The binder, an antibody Fv, covers a largely helical surface of a J domain-containing protein from Amniota. Aromatic and aliphatic side chains make up much of this surface, with charged residues among them. All structures and outcomes described here come from computation, and no affinity has been measured.

The target sequence is: MVNYYEVLGVSRSASADDIKKAYRQLALKVHPDKNPGNPEAAEKKFVEISKALTYTYFFPISWALT

The starting design is: VH: QVQLVQSGAEVKKPGSSVKVSCKASGGSIRYYTISWVRQAPGQGLEWMGWIIRLPGMENYAQKFQGRVIITADESSNTAYMELNSLKSEDTAVYYCAKAPNWRDDLDPDILITVFDIWGQGTMVTVSS VL: DIVLTQTPLSLPVSLGDQASISCRSSQSFVDSYGKTLLHWYLQKPGQSPKLLIYKVSNRASGVPDRFSGSGSGTDFTLKISRVEAEDLGVYFCSQFSYGGRITFGAGTKLELK

Computed backbone of the complex, before any changes:
Amino acid sequence: MVNYYEVLGVSRSASADDIKKAYRQLALKVHPDKNPGNPEAAEKKFVEISKALTYTYFFPISWALT
Amino acid sequence: QVQLVQSGAEVKKPGSSVKVSCKASGGSIRYYTISWVRQAPGQGLEWMGWIIRLPGMENYAQKFQGRVIITADESSNTAYMELNSLKSEDTAVYYCAKAPNWRDDLDPDILITVFDIWGQGTMVTVSS
Amino acid sequence: DIVLTQTPLSLPVSLGDQASISCRSSQSFVDSYGKTLLHWYLQKPGQSPKLLIYKVSNRASGVPDRFSGSGSGTDFTLKISRVEAEDLGVYFCSQFSYGGRITFGAGTKLELK
């Protein structure tokens, strides 16, 4: 089972604001402008953090366990 | 200036299927949440489902689970909604609508839940 | 699924009137970190819906400041301080709910007396 809170680098008790802040910081790191030499790795990381946002913020743990 | 352009009106018989297209311009469908919403004549809005190509997810309203298939094709920059086993009650205008771009908008609160651009609508008439 | 009940279903007005439209949800949206993801759309005659207010009270780009949204818990309100002819049409509230699903209210038709 993927721990989406670990993917974002926050605790399972993280606030909504902490989750959003973590997502924003990670999304900026994987932006194409920051990763021109390795776009495939940047895109893979973007997919990973987008899934993590989805299952921690939009569909929190109770949904992800079903 | 993103635009969503839908396929033309269709007339269908009960029991058949319809597949409505929604072509995006001014941005890549890869990063949009695309929802499908229908409106029967003289009635309100009814959400059918959404798709996100990245991270590769879809979700459907319970009413349509098992009858609707929402897909997206990056090569043509087009989303599709297919509704099967049509009944006269499915006569409606079908809209596609997008949420803000996942790569450009860093506010998670708007990435799925807000429909900022809508297609022009596609009338689907189901009559015997 | 969450049911959104809009009142009134029809709201006849004269131009320049203040108008108030209610949206009530069947249950509180408390399991999304205390966020209320309630939005308002306006559908003018013969047109697609257009985003008006997002997250209860935030006006979308280009929406005049005579529109305001408020509310919490299960009760939400859209107000128009002075109705203009361009404001006529059907207003829908929407809510993002548990399980990643979206529901709409039945609509409130703002029309001339």
């Amino acid at each position: 089972m993927v721990n989406y809170y670990e993917v974002l680098g926050v605790s399972r008790s993280a606030s909504a604001d902490d989750i959003k802040k973590a997502y924003r910081q990670l999304a900026l790191k994987v932006h194409p402008d920051k990763n021109p030499g390795n776009p495939e790795a940047a895109e893979k990381k973007f997919v990973e953090i987008s899934k993590a946002l989805t299952y921690t913020y939009f569909f929190p743990i109770s949904w992800a366990l079903t | 200036q993103v635009q969503l352009v839908q396929s033309g009106a269709e007339v269908k018989k009960p029991g058949s299927s319809v597949k409505v297209s929604c072509k995006a311009s001014g941005g890549s469908i890869r990063y949009y949440t695309i929802s499908w919403v229908r409106q029967a004549p003289g009635q309100g809005l009814e959400w059918m489902g959404w798709i996100i190509r990245l991270p590769g997810m879809e979700n459907y309203a319970q009413k349509f689970q098992g009858r609707v298939i929402i897909t997206a094709d990056e090569s043509s920059n087009t989303a599709y909604m297919e509704l099967n086993s049509l009944k006269s009650e499915d006569t409606a205008v079908y809209y596609c609508a997008k949420a803000p771009n996942w790569r450009d908008d860093l506010d998670p609160d708007i990435l799925i839940t807000v429909f900022d651009i809508w297609g022009q609508g596609t009338m689907v008439t189901v009559s015997s | 699924d969450i049911v959104l009940t809009q009142t009134p279903l029809s709201l006849p007005v004269s131009l320049g009137d203040q108008a108030s439209i209610s949206c009530r949800s069947s249950q509180s949206f408390v399991d999304s970190y205390g966020k209320t993801l309630l939005h308002w759309y306006l559908q003018k005659p013969g047109q697609s819906p257009k985003l008006l207010i997002y997250k209860v009270s935030n006006r979308a780009s280009g929406v005049p400041d005579r529109f305001s949204g408020s509310g919490s818990g299960t009760d939400f309100t859209l107000k128009i301080s002075r109705v203009e002819a361009e404001d006529l049409g059907v207003y829908f509230c929407s809510q993002f709910s548990y399980g990643g699903r979206i529901t709409f209210g039945a609509g409130t038709k703002l029309e001339l007396k």

Each variant is built on and compared with the template, the best design so far. Numbering runs sequentially along each chain. Binder residues are labelled heavy-chain or light-chain, and unlabelled residues belong to the target.

## Variant 1: three CDR loops

Heavy-chain Arg30Asn/Asp109Trp and light-chain Tyr33Asn replace, respectively, a salt bridge partner of Glu43, a residue bonded to Lys20 and Tyr57, and a ring lying against Tyr57 and Pro60. The variant is a far poorer predicted binder. No reliable pose emerges. Removing two charge pairs at once may be responsible, but the mutations cannot be judged separately.

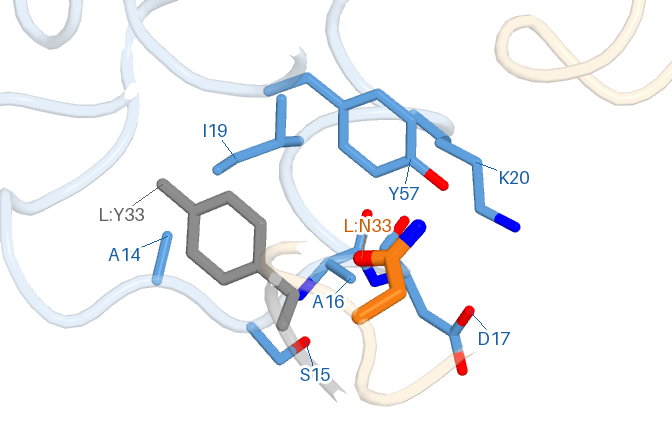
Light-chain Tyr33Asn, laid onto the template's pose near Ala16, Lys20 and Tyr57, with the old side chain gray, the new one orange and the target blue. The close-ups each come from a single predicted structure, whose polar contacts are dashed; the discussion ignores those that don't recur across predictions.

## Variant 2: an aspartate on each chain

Heavy-chain Asp109Val removes the partner of Lys20 and Tyr57. It comes with light-chain Asp31Glu/Phe96Val, where the aspartate has no stable contact and the phenylalanine touches Phe58. The combination underperforms in silico. Heavy-chain Val109 lies against Lys20, Tyr57 and Phe58, light-chain Val96 retains Phe58, and light-chain Glu31 remains unengaged. The pose shifts, and heavy-chain Trp50 and Met57 lose Phe59. The missing salt bridge is one plausible cause.

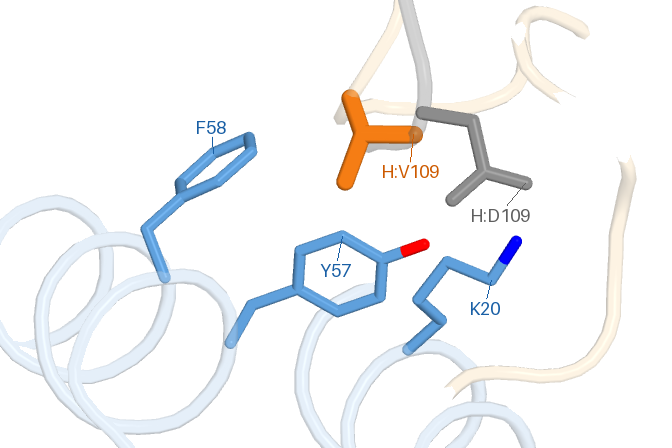
Heavy-chain Asp109Val with Lys20, Tyr57 and Phe58.

## Variant 3: light-chain position 33

Light-chain Tyr33Lys exchanges the ring against Tyr57 and Pro60 for a flexible cation. The mutation is predicted to be harmless, and the template stands. The lysine only grazes Ala14 and Ala16, which suggests that the ring's packing is dispensable.

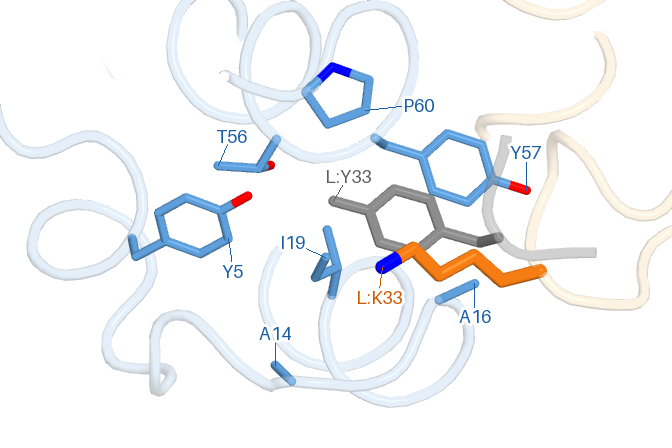
Light-chain Tyr33Lys with Ala14, Ala16, Tyr57 and Pro60.

## Variant 4: heavy-chain CDR1 and CDR3

In heavy-chain Arg30Lys/Pro108Gln/Ile112Met, the original arginine pairs with Glu43, the isoleucine touches Phe58, and the proline nestles among Lys20, Tyr23, Leu53 and Tyr57. This variant comes out behind in the prediction. Its pose is too uncertain to assign contacts. Glutamine may suit the proline's largely nonpolar niche poorly, although no variant tests this alone.

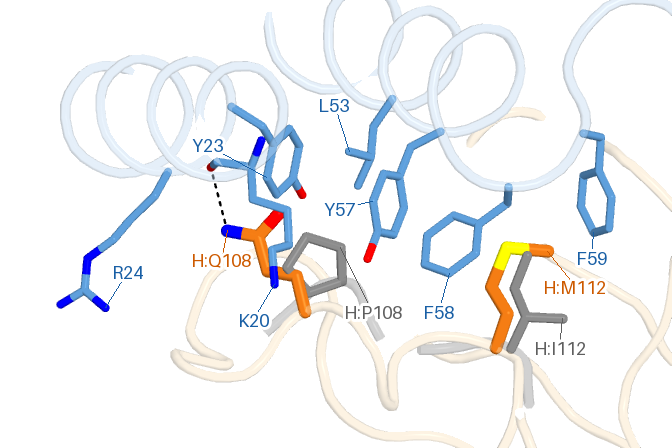
Heavy-chain Pro108Gln/Ile112Met with Tyr23, Leu53, Tyr57 and Phe58.

## Variant 5: heavy-chain position 109

Heavy-chain Asp109Glu adds one methylene to the acid that binds Lys20 and Tyr57. The result is a poorer predicted binder. Both the salt bridge and the hydrogen bond persist, with added packing on Tyr57, so the contacts do not explain the decline. The shorter acid may hold this geometry with less strain.

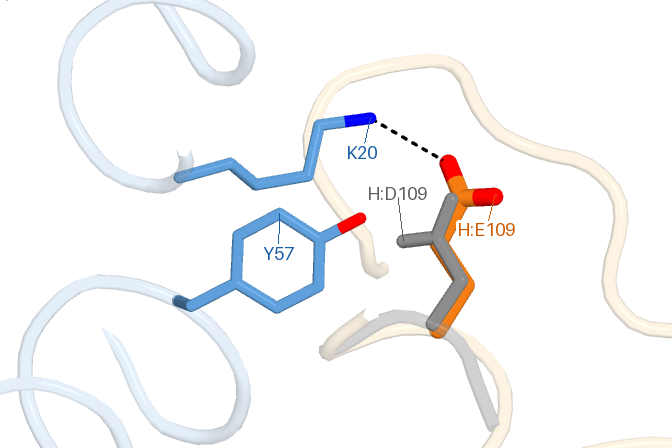
Heavy-chain Asp109Glu with Lys20 and Tyr57.

## Variant 6: heavy-chain position 112

Heavy-chain Ile112Lys puts a charge in place of a branched hydrocarbon touching Phe58. The change is predicted to be harmful. Lysine still reaches Phe58, but heavy-chain Trp102 leaves Ser50 and Leu53 for His31, and heavy-chain Arg103 loses Phe46. Accommodating a charge in this nonpolar patch probably unsettles the loop.

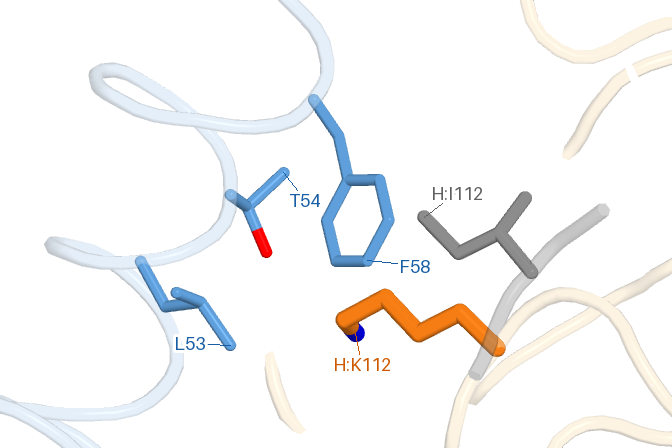
Heavy-chain Ile112Lys with Leu53, Thr54 and Phe58.

## Variant 7: heavy-chain position 31

Heavy-chain Tyr31Val replaces a residue that hydrogen-bonds to Glu43 and rests against Phe46. It underperforms the template in silico. Valine makes no lasting contact, presumably because it has neither the reach of the ring nor its hydroxyl.

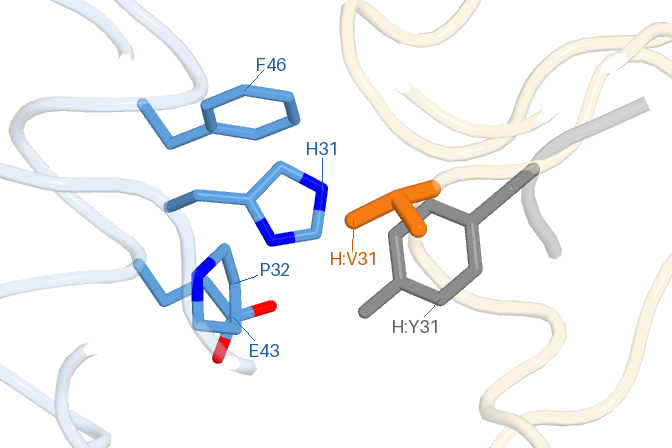
Heavy-chain Tyr31Val with Glu43 and Phe46.

## Variant 8: heavy-chain position 102

Heavy-chain Trp102His substitutes a smaller, more polar ring for the indole on Ser50 and Leu53. The variant comes out behind in the prediction. Histidine touches Phe46 instead, and heavy-chain Tyr31 loses its own contact there. The smaller ring seems unable to span the surface that tryptophan covers.

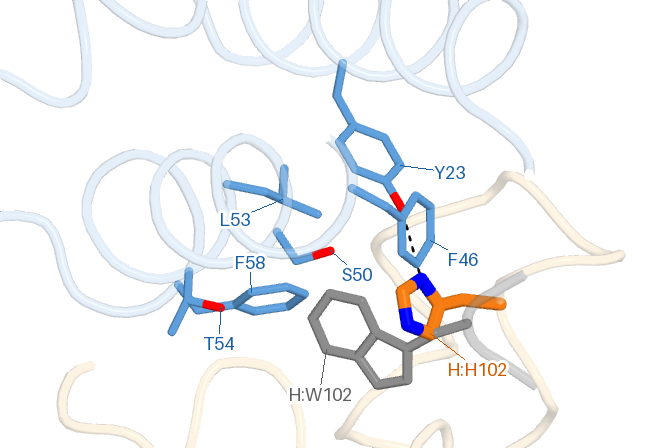
Heavy-chain Trp102His with Phe46, Ser50 and Leu53.

## Variant 9: light-chain position 35

Light-chain Lys35Arg alters a cation that sits near the similarly charged Lys20. Predicted binding is essentially unchanged, and the mutation is not kept. Arginine lies against Tyr57 and hydrogen-bonds to its backbone, while heavy-chain Met57 loses Tyr55. The gains and losses may cancel.

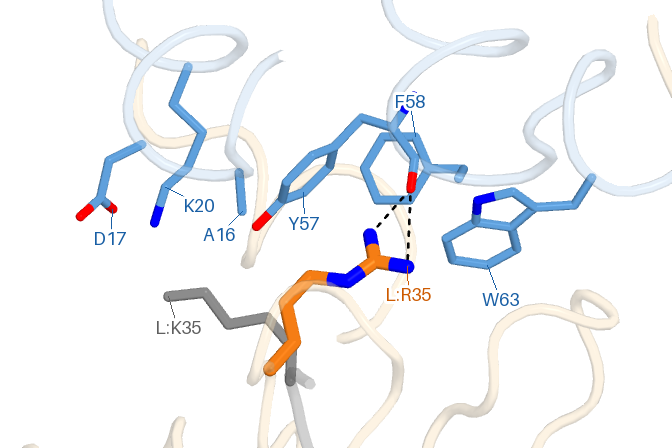
Light-chain Lys35Arg with Lys20 and Tyr57.

## Variant 10: three large side chains

Heavy-chain Trp102Phe/Arg103Val accompanies light-chain Tyr33Val. The tryptophan covers Ser50 and Leu53, the arginine touches Pro32 and Phe46 and pairs with Glu43, and the tyrosine meets Tyr57 and Pro60. Together the mutations give a poorer predicted binder. Heavy-chain Val103 contacts His31, including a backbone hydrogen bond, and light-chain Val33 has no stable partner. Heavy-chain Phe102 moves to Phe46 as histidine does, again hinting that ring size matters.

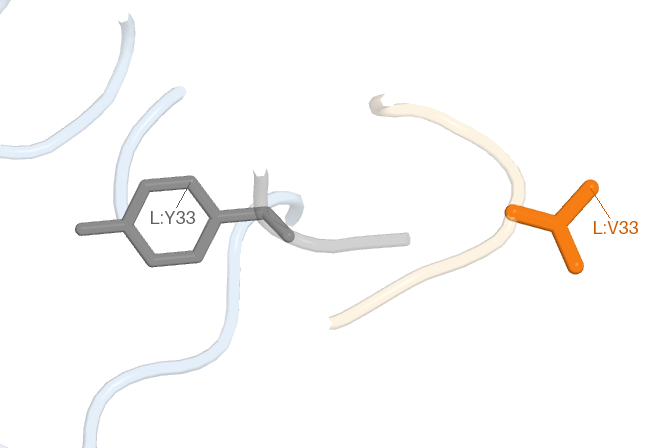
Light-chain Tyr33Val, with the old binder laid onto the new pose and no target residue near enough to draw.

## Variant 11: glycine in heavy-chain CDR3

Heavy-chain Arg103Gly deletes the side chain that meets Pro32, Glu43 and Phe46. This is predicted to be harmful. Glycine merely brushes the target, and the losses spread: heavy-chain Tyr31 gives up its hydrogen bond to Glu43, heavy-chain Leu106 leaves Leu28, and heavy-chain Pro108 leaves Tyr57. Lost bulk and a more flexible backbone probably loosen the loop.

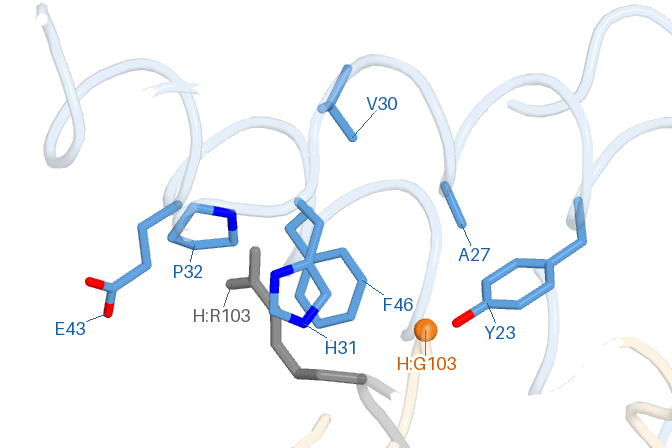
Heavy-chain Arg103Gly with His31, Pro32, Glu43 and Phe46.

## Variant 12: heavy-chain position 55

Heavy-chain Pro55Leu changes a CDR2 residue resting on Ser50 and Lys51. The variant outperforms the template in silico by a wide margin and takes its place. Leucine keeps both contacts and adds Val47, while neighbouring heavy-chain Leu54 gains Phe46. The longer side chain likely buries more of this helix's nonpolar face, and releasing the proline's backbone constraint may also help.

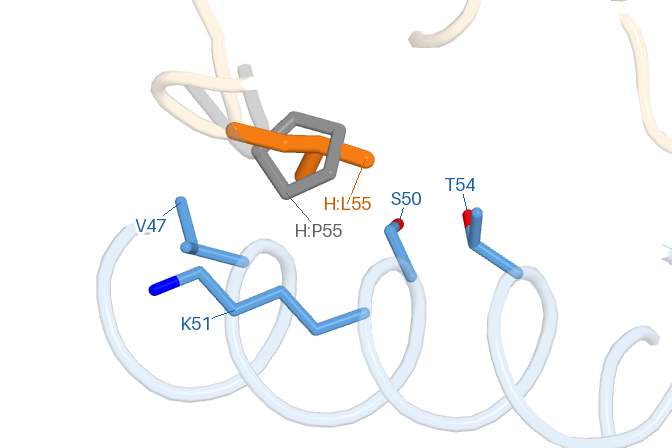
Heavy-chain Pro55Leu with Val47, Ser50 and Lys51.

## Variant 13: phenylalanine in heavy-chain CDR3

Heavy-chain Arg103Phe replaces an arginine that, in the new template, touches only Pro32. The two designs come out level in the prediction, so the template is retained. Phenylalanine contacts His31, Pro32, Glu43 and Phe46, with a backbone hydrogen bond to His31. The positive charge thus appears unnecessary here, though the extra contacts bring no evident gain.

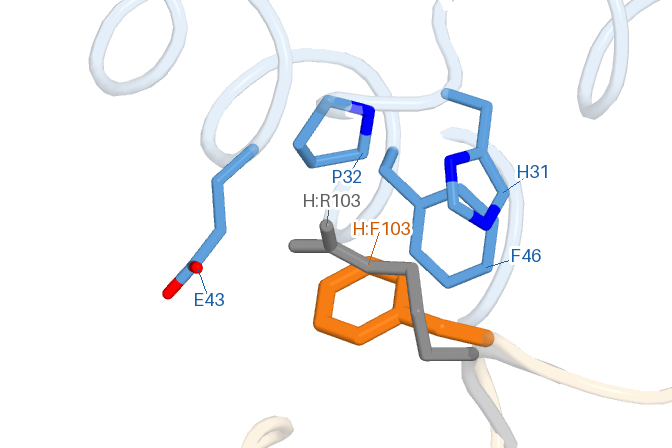
Heavy-chain Arg103Phe with His31, Pro32, Glu43 and Phe46.

## Variant 14: both CDR3 loops

Heavy-chain Ala99Gly/Arg103Leu is combined with light-chain Phe96Leu. The alanine has no stable contact, the arginine touches Pro32, and the phenylalanine touches Phe58. This variant is a better predicted binder and becomes the template. Heavy-chain Leu103 fits against His31, Pro32 and Phe46 and forms a backbone hydrogen bond to His31, while heavy-chain Leu106 gains Ala27 and Phe46. Light-chain Leu96 keeps Phe58, and heavy-chain Gly99 remains unengaged. Closer nonpolar packing may contribute, but variant 13 makes similar contacts without benefit, and no single mutation can be credited.

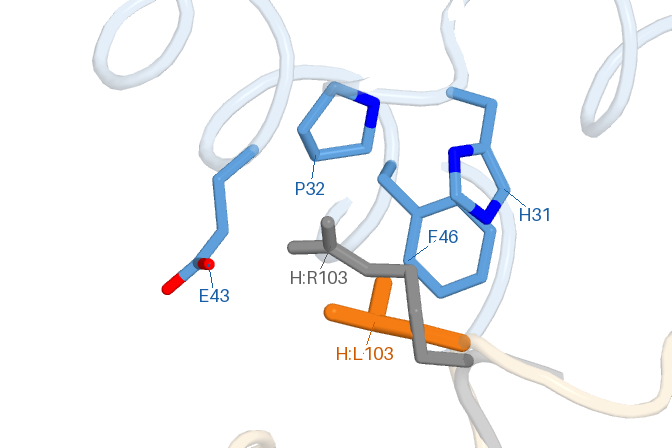
Heavy-chain Arg103Leu with His31, Pro32, Glu43 and Phe46.

## Variant 15: light-chain position 37

Light-chain Leu37Ile moves the branch point of a side chain with no stable target contact. The mutation is predicted to be neutral and is not adopted. Isoleucine only skims Tyr57, consistent with a peripheral role.

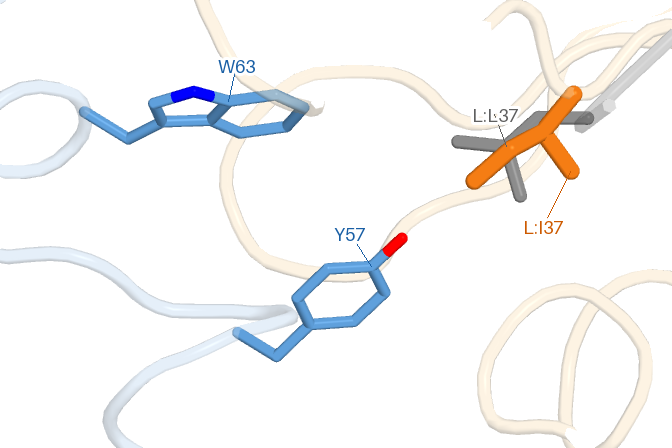
Light-chain Leu37Ile with Tyr57 and Trp63.

## The final design and the target's preferences

The best design is variant 14, carrying heavy-chain Pro55Leu/Ala99Gly/Arg103Leu and light-chain Phe96Leu. It far outperforms the starting design in silico, and its interface is modelled with confidence.

Its sequence is: VH: QVQLVQSGAEVKKPGSSVKVSCKASGGSIRYYTISWVRQAPGQGLEWMGWIIRLLGMENYAQKFQGRVIITADESSNTAYMELNSLKSEDTAVYYCAKGPNWLDDLDPDILITVFDIWGQGTMVTVSS VL: DIVLTQTPLSLPVSLGDQASISCRSSQSFVDSYGKTLLHWYLQKPGQSPKLLIYKVSNRASGVPDRFSGSGSGTDFTLKISRVEAEDLGVYFCSQLSYGGRITFGAGTKLELK

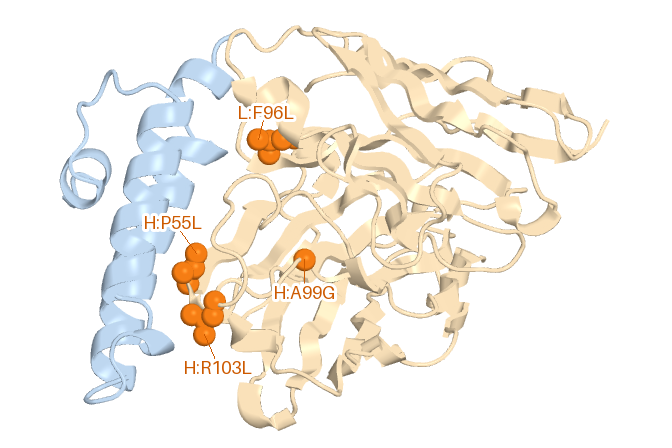
The final complex, with the target pale blue, the binder pale orange and side chains that differ from the start as orange spheres.

The predictions favor broad nonpolar coverage of the helix bearing Phe46, Val47, Ser50 and Leu53. Leucine at heavy-chain 55 gives the clearest gain, beside heavy-chain Leu54, and tryptophan is preferred at heavy-chain 102. Heavy-chain 103 accepts arginine, phenylalanine or leucine near Pro32. Phe58 appears to suit hydrophobic partners, here heavy-chain Ile112 and light-chain Leu96.

The favored polar anchors are heavy-chain Asp109 for Lys20 and Tyr57, and heavy-chain Tyr31 for Glu43. Heavy-chain Arg30 and Pro108 also hold their contacts in the final model, though neither is tested alone. Light-chain positions 33, 35 and 37 tolerate the single substitutions tried.

On the heavy chain, the predictions argue against shrinking residues 31 and 102, placing glycine at 103, lengthening the acid at 109, or setting a lysine against the target's Phe58 at 112.